# Redesigning a minibinder against a Pelagibacterium transcription factor

The target is an ArsR/SmtB family metalloregulator from Pelagibacterium, possibly one domain of it.

Target sequence: MTEIGVIGANSVVSTQDRNSVIFTAISDPHRRAIVERLARNGPMTVGELSTPFAISAPAISRHLKVLEAAGVVRRTVDRQWRVCQLELAGLRQVRSWLETVLTAND

Starting binder: SEEAEELKRKFKEIIAEIYKEYRRELRKNKGEKGIETVEKLVEKAREYAEKNDDLADLRELFLIALSIMQILMLAELRKQ

Predicted complex (target, then binder):
């Protein structure tokens, strides 16, 4: 049993709200583009994420805050650089949910 | 509707084909070539999904699902 209500209703609601928060965080096409670049290239600085054609530099910091709050991205220090990198566990959960919804036979 | 069921069936087939090719690339341990292969397959699936304007809500869910699949597959392939 992989789904457990361990501590009261707040814990259970937080787990389901977390999946909703992750889905909302990645439903924006600009935030998906950021996440796709991190998936392709590995950890990247904010400067590197700001360079591309699809995402403007002023919007990157706001999008990263949303992604970080959702637990999709985290910031770490790699040598002397502050880099953004993916957290994949939540995305795996949302993928499984979407695949169930999209491929269900009725 | 019959159109929605047909679209779901086709997306199920597309999803299965993407996973099949992804698993093949993992076995081959092909790094950048595996990344390019997954990107090409997902782009073809996106083009198919965009042709179905009459099912806008379902199309949006499939586009998000394809993006998540691509993100996860690229991250796994990059680690090779």
């Amino acid at each position: 049993m992989t789904e457990i209500g361990v501590i009261g209703a707040n814990s259970v609601v937080s787990t389901q709200d977390r999946n909703s928060v992750i889905f909302t965080a990645i439903s924006d096409p600009h935030r998906r583009a950021i996440v796709e670049r991190l998936a392709r290239n590995g950890p990247m600085t904010v400067g590197e994420l700001s360079t591309p054609f699809a995402i403007s530099a002023p919007a990157i910091s706001r999008h990263l805050k949303v992604l970080e709050a959702a637990g999709v991205v985290r910031r770490t220090v790699d040598r002397q650089w502050r880099v953004c990198q993916l957290e994949l566990a939540g995305l795996r959960q949302v993928r499984s949910w979407l695949e169930t919804v999209l491929t269900a036979n009725d | 509707s019959e159109e929605a069921e047909e679209l779901k069936r086709k997306f199920k087939e597309i999803i299965a084909e993407i996973y099949k090719e992804y698993r093949r690339e993992l076995r081959k341990n092909k790094g950048e070539k595996g990344i390019e292969t997954v990107e090409k397959l997902v782009e073809k699936a996106r083009e198919y999904a965009e042709k179905n304007d009459d099912l806008a809500d379902l199309r949006e869910l499939f586009l998000i699902a394809l993006s998540i699949m691509q993100i996860l597959m690229l991250a796994e392939l990059r680690k090779q």

All structures and binding changes described here are computed predictions, not laboratory observations.

Round 1. With F to D at position 62, the binder's predicted hold on the target loosens sharply. F62, in the binder's third helix, rests against target L102, while the variant cannot be placed on the target with confidence. A short, charged aspartate is probably a poor substitute for a ring beside leucine. The starting binder remains the working design.

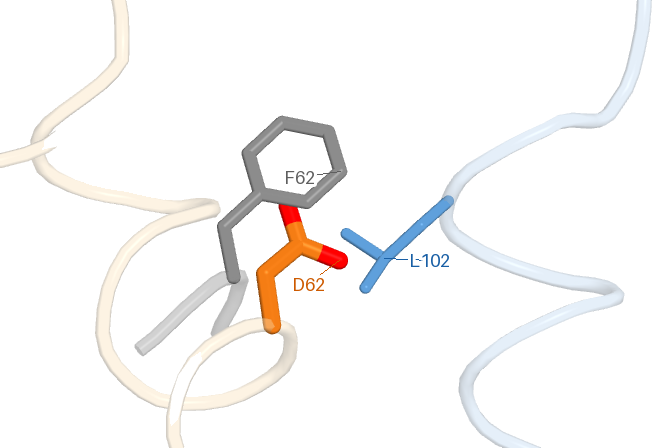
F to D at position 62 near target L102, overlaid on the earlier pose, with the old side chain gray, the new one orange and target residues blue. Each close-up shows one of several predicted models, with close polar atoms joined by dashes; the text follows the consensus of the predictions, so the two can differ.

Round 2. A to L at position 75, also in the third helix, is flagged for a predicted affinity loss. Alanine touches target L88, and leucine reaches target A39 and L86 as well. However, binder L74 loses target A39, and binder R78 loses target N41 and G42. The extra bulk may push its neighbours away, and the change is dropped.

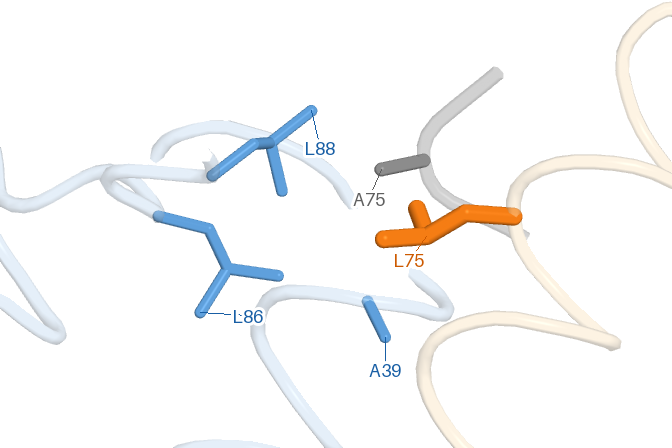
A to L at position 75, with target A39, L86 and L88.

Round 3. If I to Y at position 68 and A to E at position 75 are engineered in together, the target is expected to find the binder a far looser partner. Binder I68 normally nestles among target I26, V94 and R95, and A75 meets target L88. The variant has no reliable pose. A bulky ring or a charge could each upset these largely nonpolar contacts, and neither is kept.

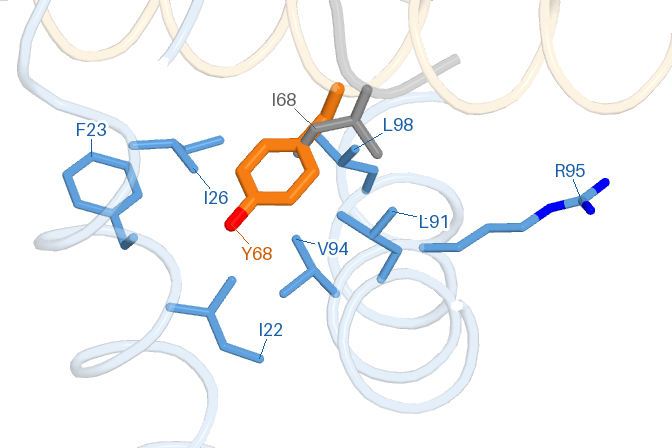
I to Y at position 68, with target I26, V94, R95 and their neighbours.

Round 4. The variant with I to H at position 68 and I to M at position 71, set against the working design, is predicted to be a much weaker binder. Binder I71 lies along a target helix at V35, E36 and A39, a turn away from I68. With both isoleucines replaced, the binding geometry is uncertain. Their compact, branched shapes may matter, but the effects cannot be separated, and both changes are discarded.

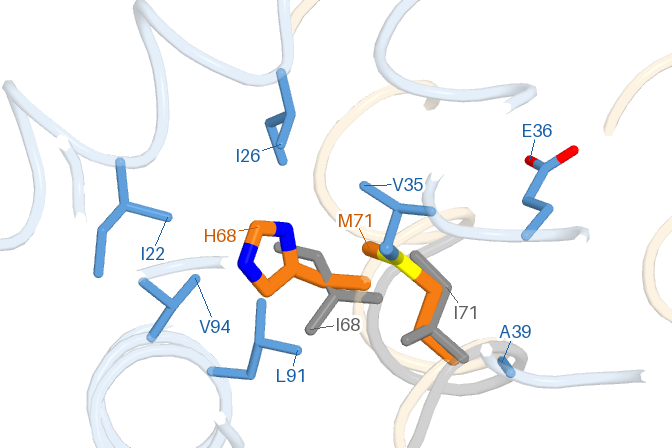
I to H at position 68 and I to M at position 71, among target residues including I26, V35, E36, A39 and V94.

Round 5. M to A at position 69 with R to K at position 78 is expected to weaken the complex greatly. Binder M69 leans on target R95, while R78 hydrogen-bonds to the backbone of target A39 and touches N41 and G42. No dependable pose emerges for the variant. Alanine gives up reach and lysine lacks arginine's broad hydrogen-bonding head, so either could be responsible. The working design stands.

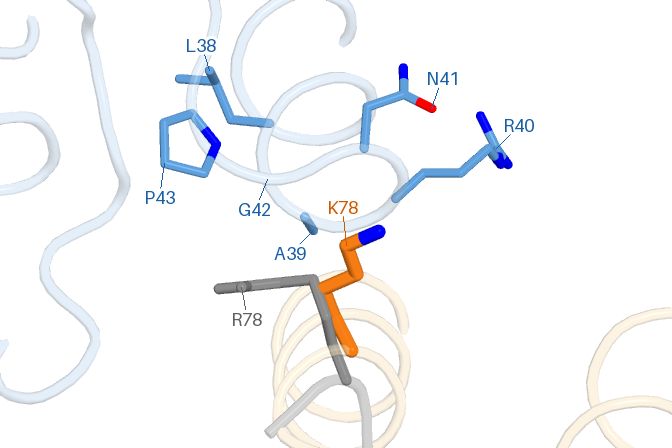
R to K at position 78, with target L38 through P43.

Round 6. For R to E at position 78, the modelled interface binds worse. Glutamate only grazes target A39 and R40, and cannot donate arginine's hydrogen bond to the backbone. Binder S67 also loses its bond to target E36, though K12 picks up target L102. A long hydrogen-bond donor seems to suit this spot at the end of a target helix, so R78 stays.

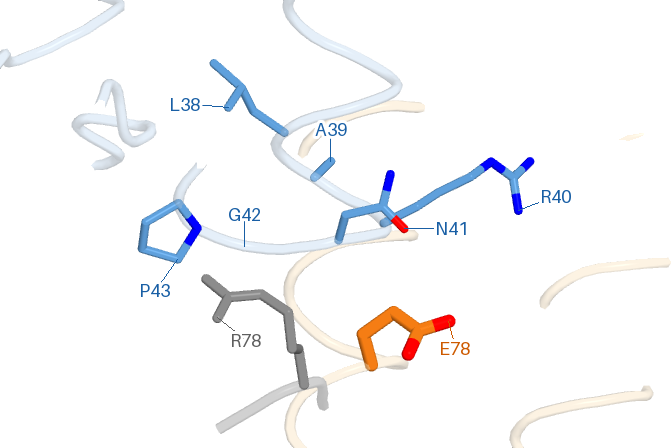
R to E at position 78, with target L38 through P43.

Round 7. With K to Q at position 12 and I to Y at position 71, the computed hold on the target slackens greatly. K12, in the binder's first helix, touches target T103, while I71 sits against target V35, E36 and A39. The variant's placement is unreliable, and this round cannot say which change is responsible. Both are set aside.

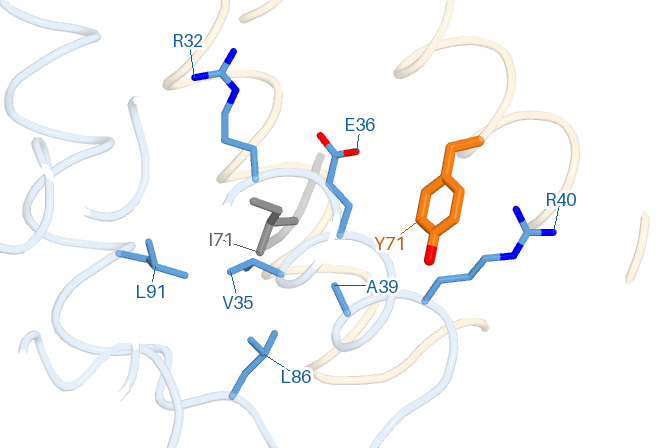
I to Y at position 71, overlaid on the earlier pose, with target residues including V35, E36 and A39.

Round 8. K to D at position 30 is flagged for a predicted affinity gain. This binder loop position makes no lasting contact with the target before or after, so contacts do not explain the result. Aspartate might favor the loop's shape or shift the overall charge helpfully, but that is conjecture. D30 enters the working design.

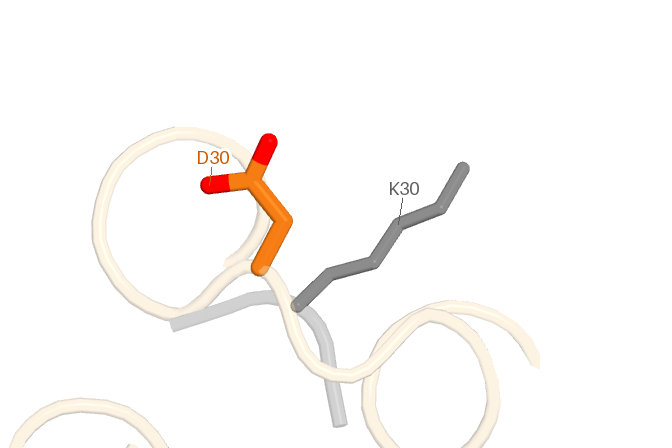
K to D at position 30, with no target residue close enough to draw.

Round 9. If I to A at position 35 is introduced, the target is expected to find a much looser partner. I35, in the binder's second helix, only brushes target R40, and alanine loses even that. Binder E39 also stops nestling against R40, and binder L74 leaves target A39 and R40. Isoleucine may brace this edge of the interface, and it is retained.

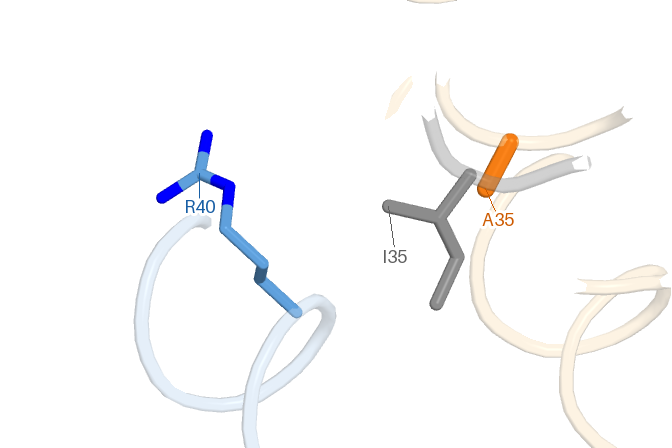
I to A at position 35, with target R40.

Round 10. The variant with only I to Y at position 71 is predicted to be a far weaker binder than the working design. Isoleucine's fit against target V35, E36 and A39 gives way to an uncertain pose. Tyrosine is probably too large here, and could by itself account for round 7. The change is rejected.

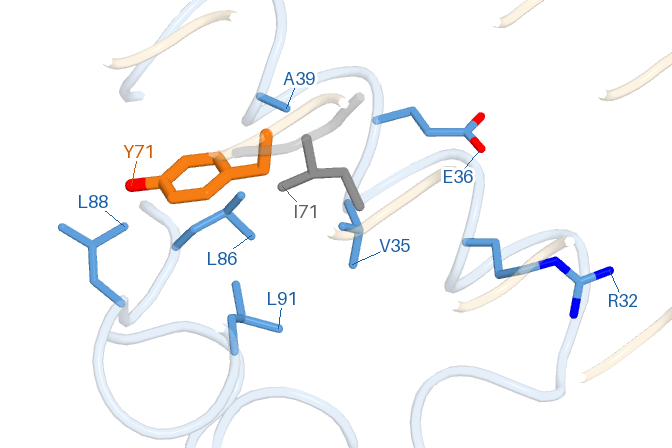
I to Y at position 71, with target V35, E36, A39 and nearby residues.

Round 11. L to H at position 74, in the third helix, is expected to strengthen the complex. Leucine touches target A39 and R40, whereas histidine keeps only R40. Binder F62, M69 and A75 engage target L102, R95 and A39 respectively. Meanwhile, binder E39 and I64 stop resting on target R40 and I26, and binder S67 loses its hydrogen bond to target R32. A polar ring may suit this charged rim, although such mixed shifts leave the cause unclear. H74 is carried forward.

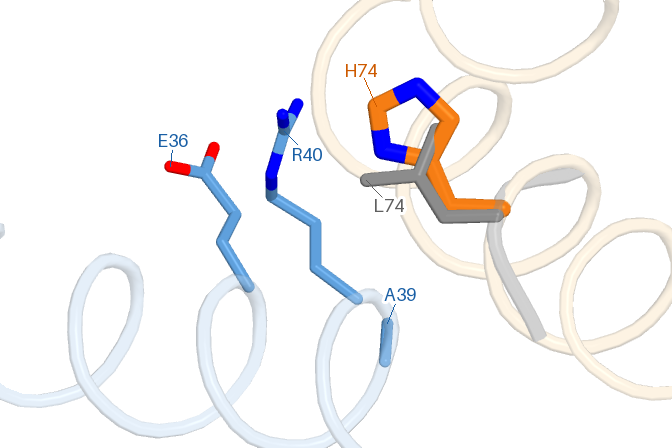
L to H at position 74, with target E36, A39 and R40.

Round 12. For L to I at position 61, the modelled interface binds far worse. Leucine, in the third helix, meets target F23, while isoleucine finds no stable contact. Binder F62 and M69 also lose target L102 and R95, and gains such as a salt bridge from binder E76 to target R92 do not compensate. Branching nearer the backbone probably spoils the fit, so L61 stays.

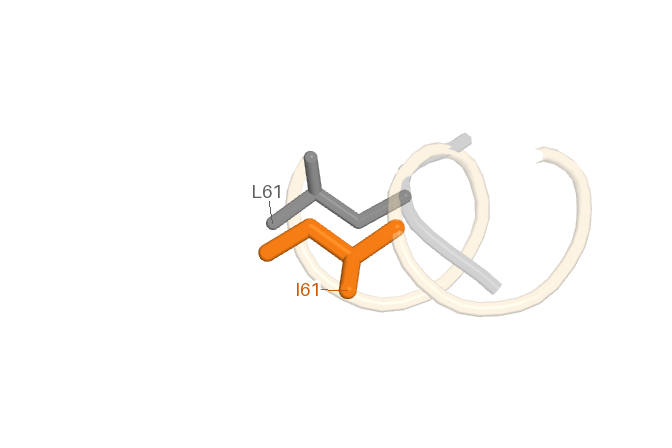
L to I at position 61, with the old binder overlaid on the new pose and no target residue close enough to draw.

Round 13. With E to R at position 5 and I to A at position 71, the predicted hold loosens markedly. E5, in the first helix, skims target D106, and arginine makes no persistent contact. Alanine trades isoleucine's snug fit on target V35 and E36 for glancing touches, and binder A75 loses target A39. An underfilled space at 71 is plausible, but neither change is isolated or kept.

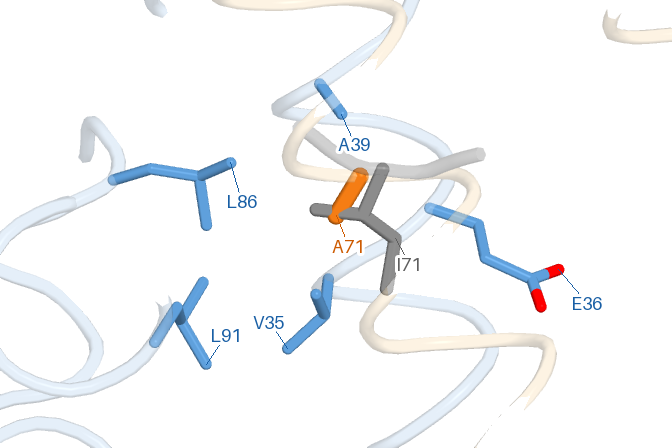
I to A at position 71, with target V35, E36, A39, L86 and L91.

Round 14. E to P at position 5 is flagged for a large predicted affinity loss. The faint contact with target D106 vanishes, and binder F62 slips off target L102, although binder I64 gains target I26 and S27. Proline lacks a backbone hydrogen-bond donor and may distort the first helix. The working design is unchanged.

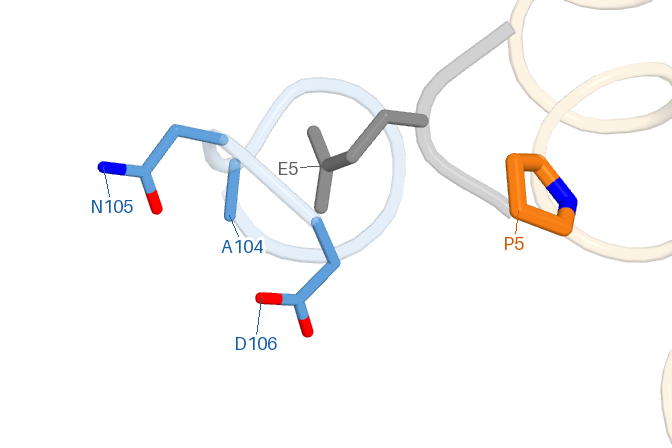
E to P at position 5, with target A104, N105 and D106.

Round 15. If F to M at position 62 is built in, the target is expected to find a far looser partner. Methionine fails to maintain phenylalanine's contact with target L102, and a new salt bridge from binder K12 to target D106 does not make up for it. Being hydrophobic is apparently not enough here, so F62 remains.

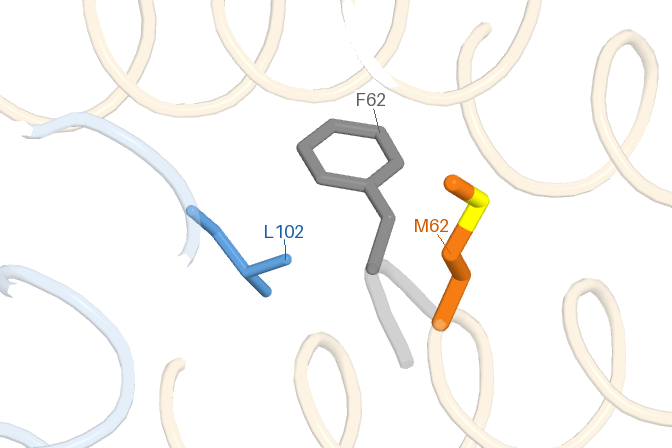
F to M at position 62, with target L102.

Round 16. The variant with F to Y at position 62 is computed to be a much weaker binder than the working design. Tyrosine scarcely reaches target L102, and binder K79 comes near target R92, another positive charge. Alongside aspartate and methionine, this suggests the site needs a ring that is also wholly nonpolar. Tyrosine is not adopted.

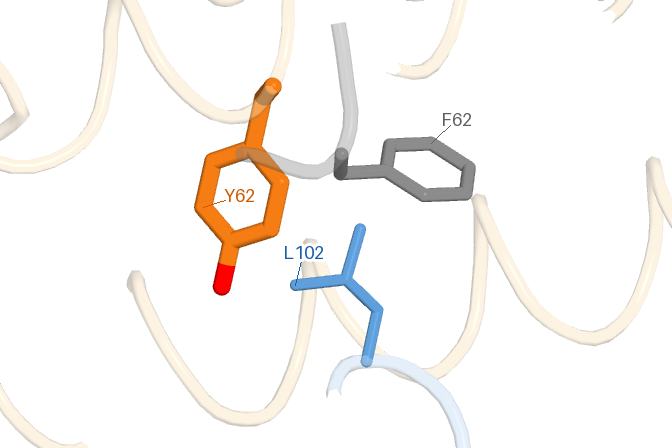
F to Y at position 62, with target L102.

Round 17. L to M at position 72, in the third helix, is expected to weaken the complex greatly. Both side chains touch target L88, L91, R92 and R95, so the local contacts offer no explanation. Elsewhere, binder Y19 loses its hydrogen bond to target E99, and binder F62 and A75 lose target L102 and A39. The flexible methionine may seat the helix differently, and L72 is kept.

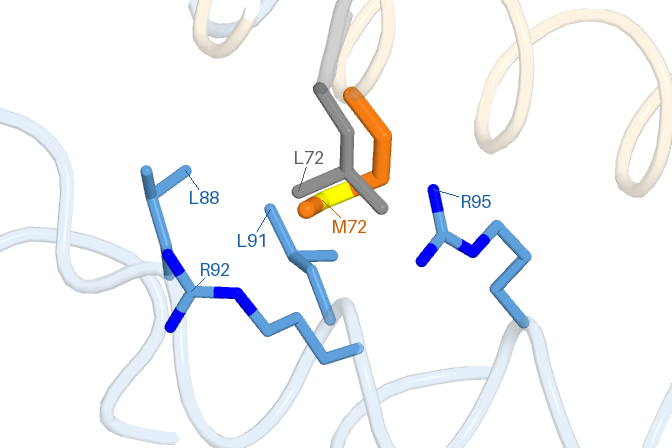
L to M at position 72, with target L88, L91, R92 and R95.

Round 18. For E to K at position 5 with I to M at position 15, both in the first helix, the modelled interface binds better. Isoleucine only grazes target E99 and L102, whereas methionine settles against L102. Lysine, like glutamate, just skims target D106. Closer packing or a more compatible charge could help, but neither change can be credited alone. Both join the working design.

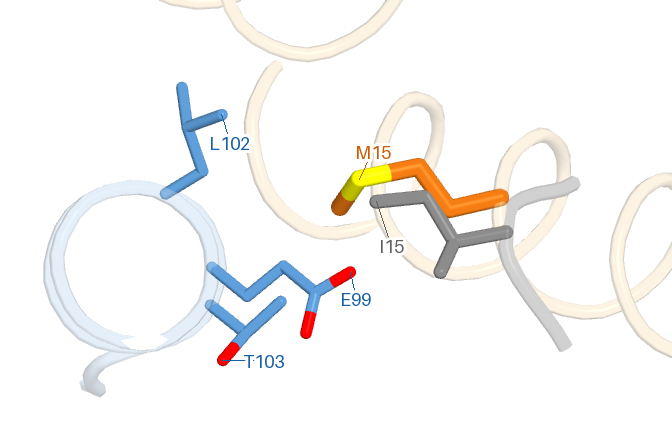
I to M at position 15, with target E99, L102 and T103.

The best design overall carries K5, M15, D30 and H74. It is predicted to bind far better than the starting binder, with a confidently modelled interface.

Final binder: SEEAKELKRKFKEIMAEIYKEYRRELRKNDGEKGIETVEKLVEKAREYAEKNDDLADLRELFLIALSIMQILMHAELRKQ

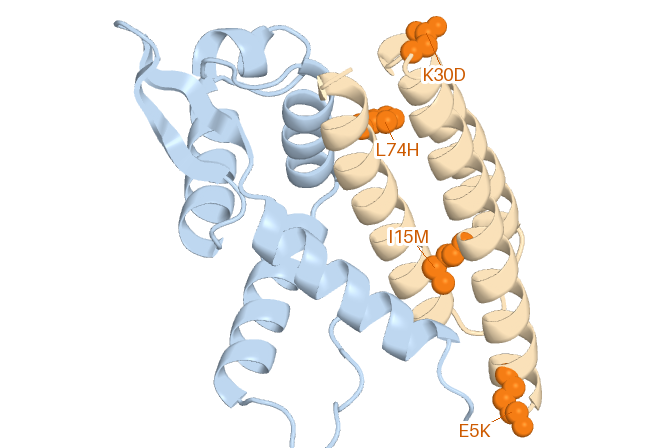
The whole final complex, with the target pale blue, the binder pale orange and side chains that differ from the start as orange spheres.

The predictions favor a closely fitted, nonpolar face on the binder's third helix. This means leucine at 61 against target F23, phenylalanine at 62 against target L102, isoleucine at 71 against target V35 and E36, leucine at 72 against target L88 and L91, and a small alanine at 75. Binder I68 and M69 also meet the target around R95, though they are only tested in paired changes.

Around that face, the predictions favor polar side chains. In the final model, binder H74 hydrogen-bonds to target E36, R78 to the backbone of target A39, and Y19 to target E99. Binder E39 forms a salt bridge with target R40, as binder K8 does with target D106, while M15 adds nonpolar cover for target L102. Binder I35 and D30 are favored despite little or no direct contact.

The computed results argue against proline at 5, extra bulk at 71 or 75, and an acid at 62 or 78. They also warn that seemingly conservative swaps at 61, 62 and 72 can be costly, since this target appears to want the right shape as well as a hydrophobic surface.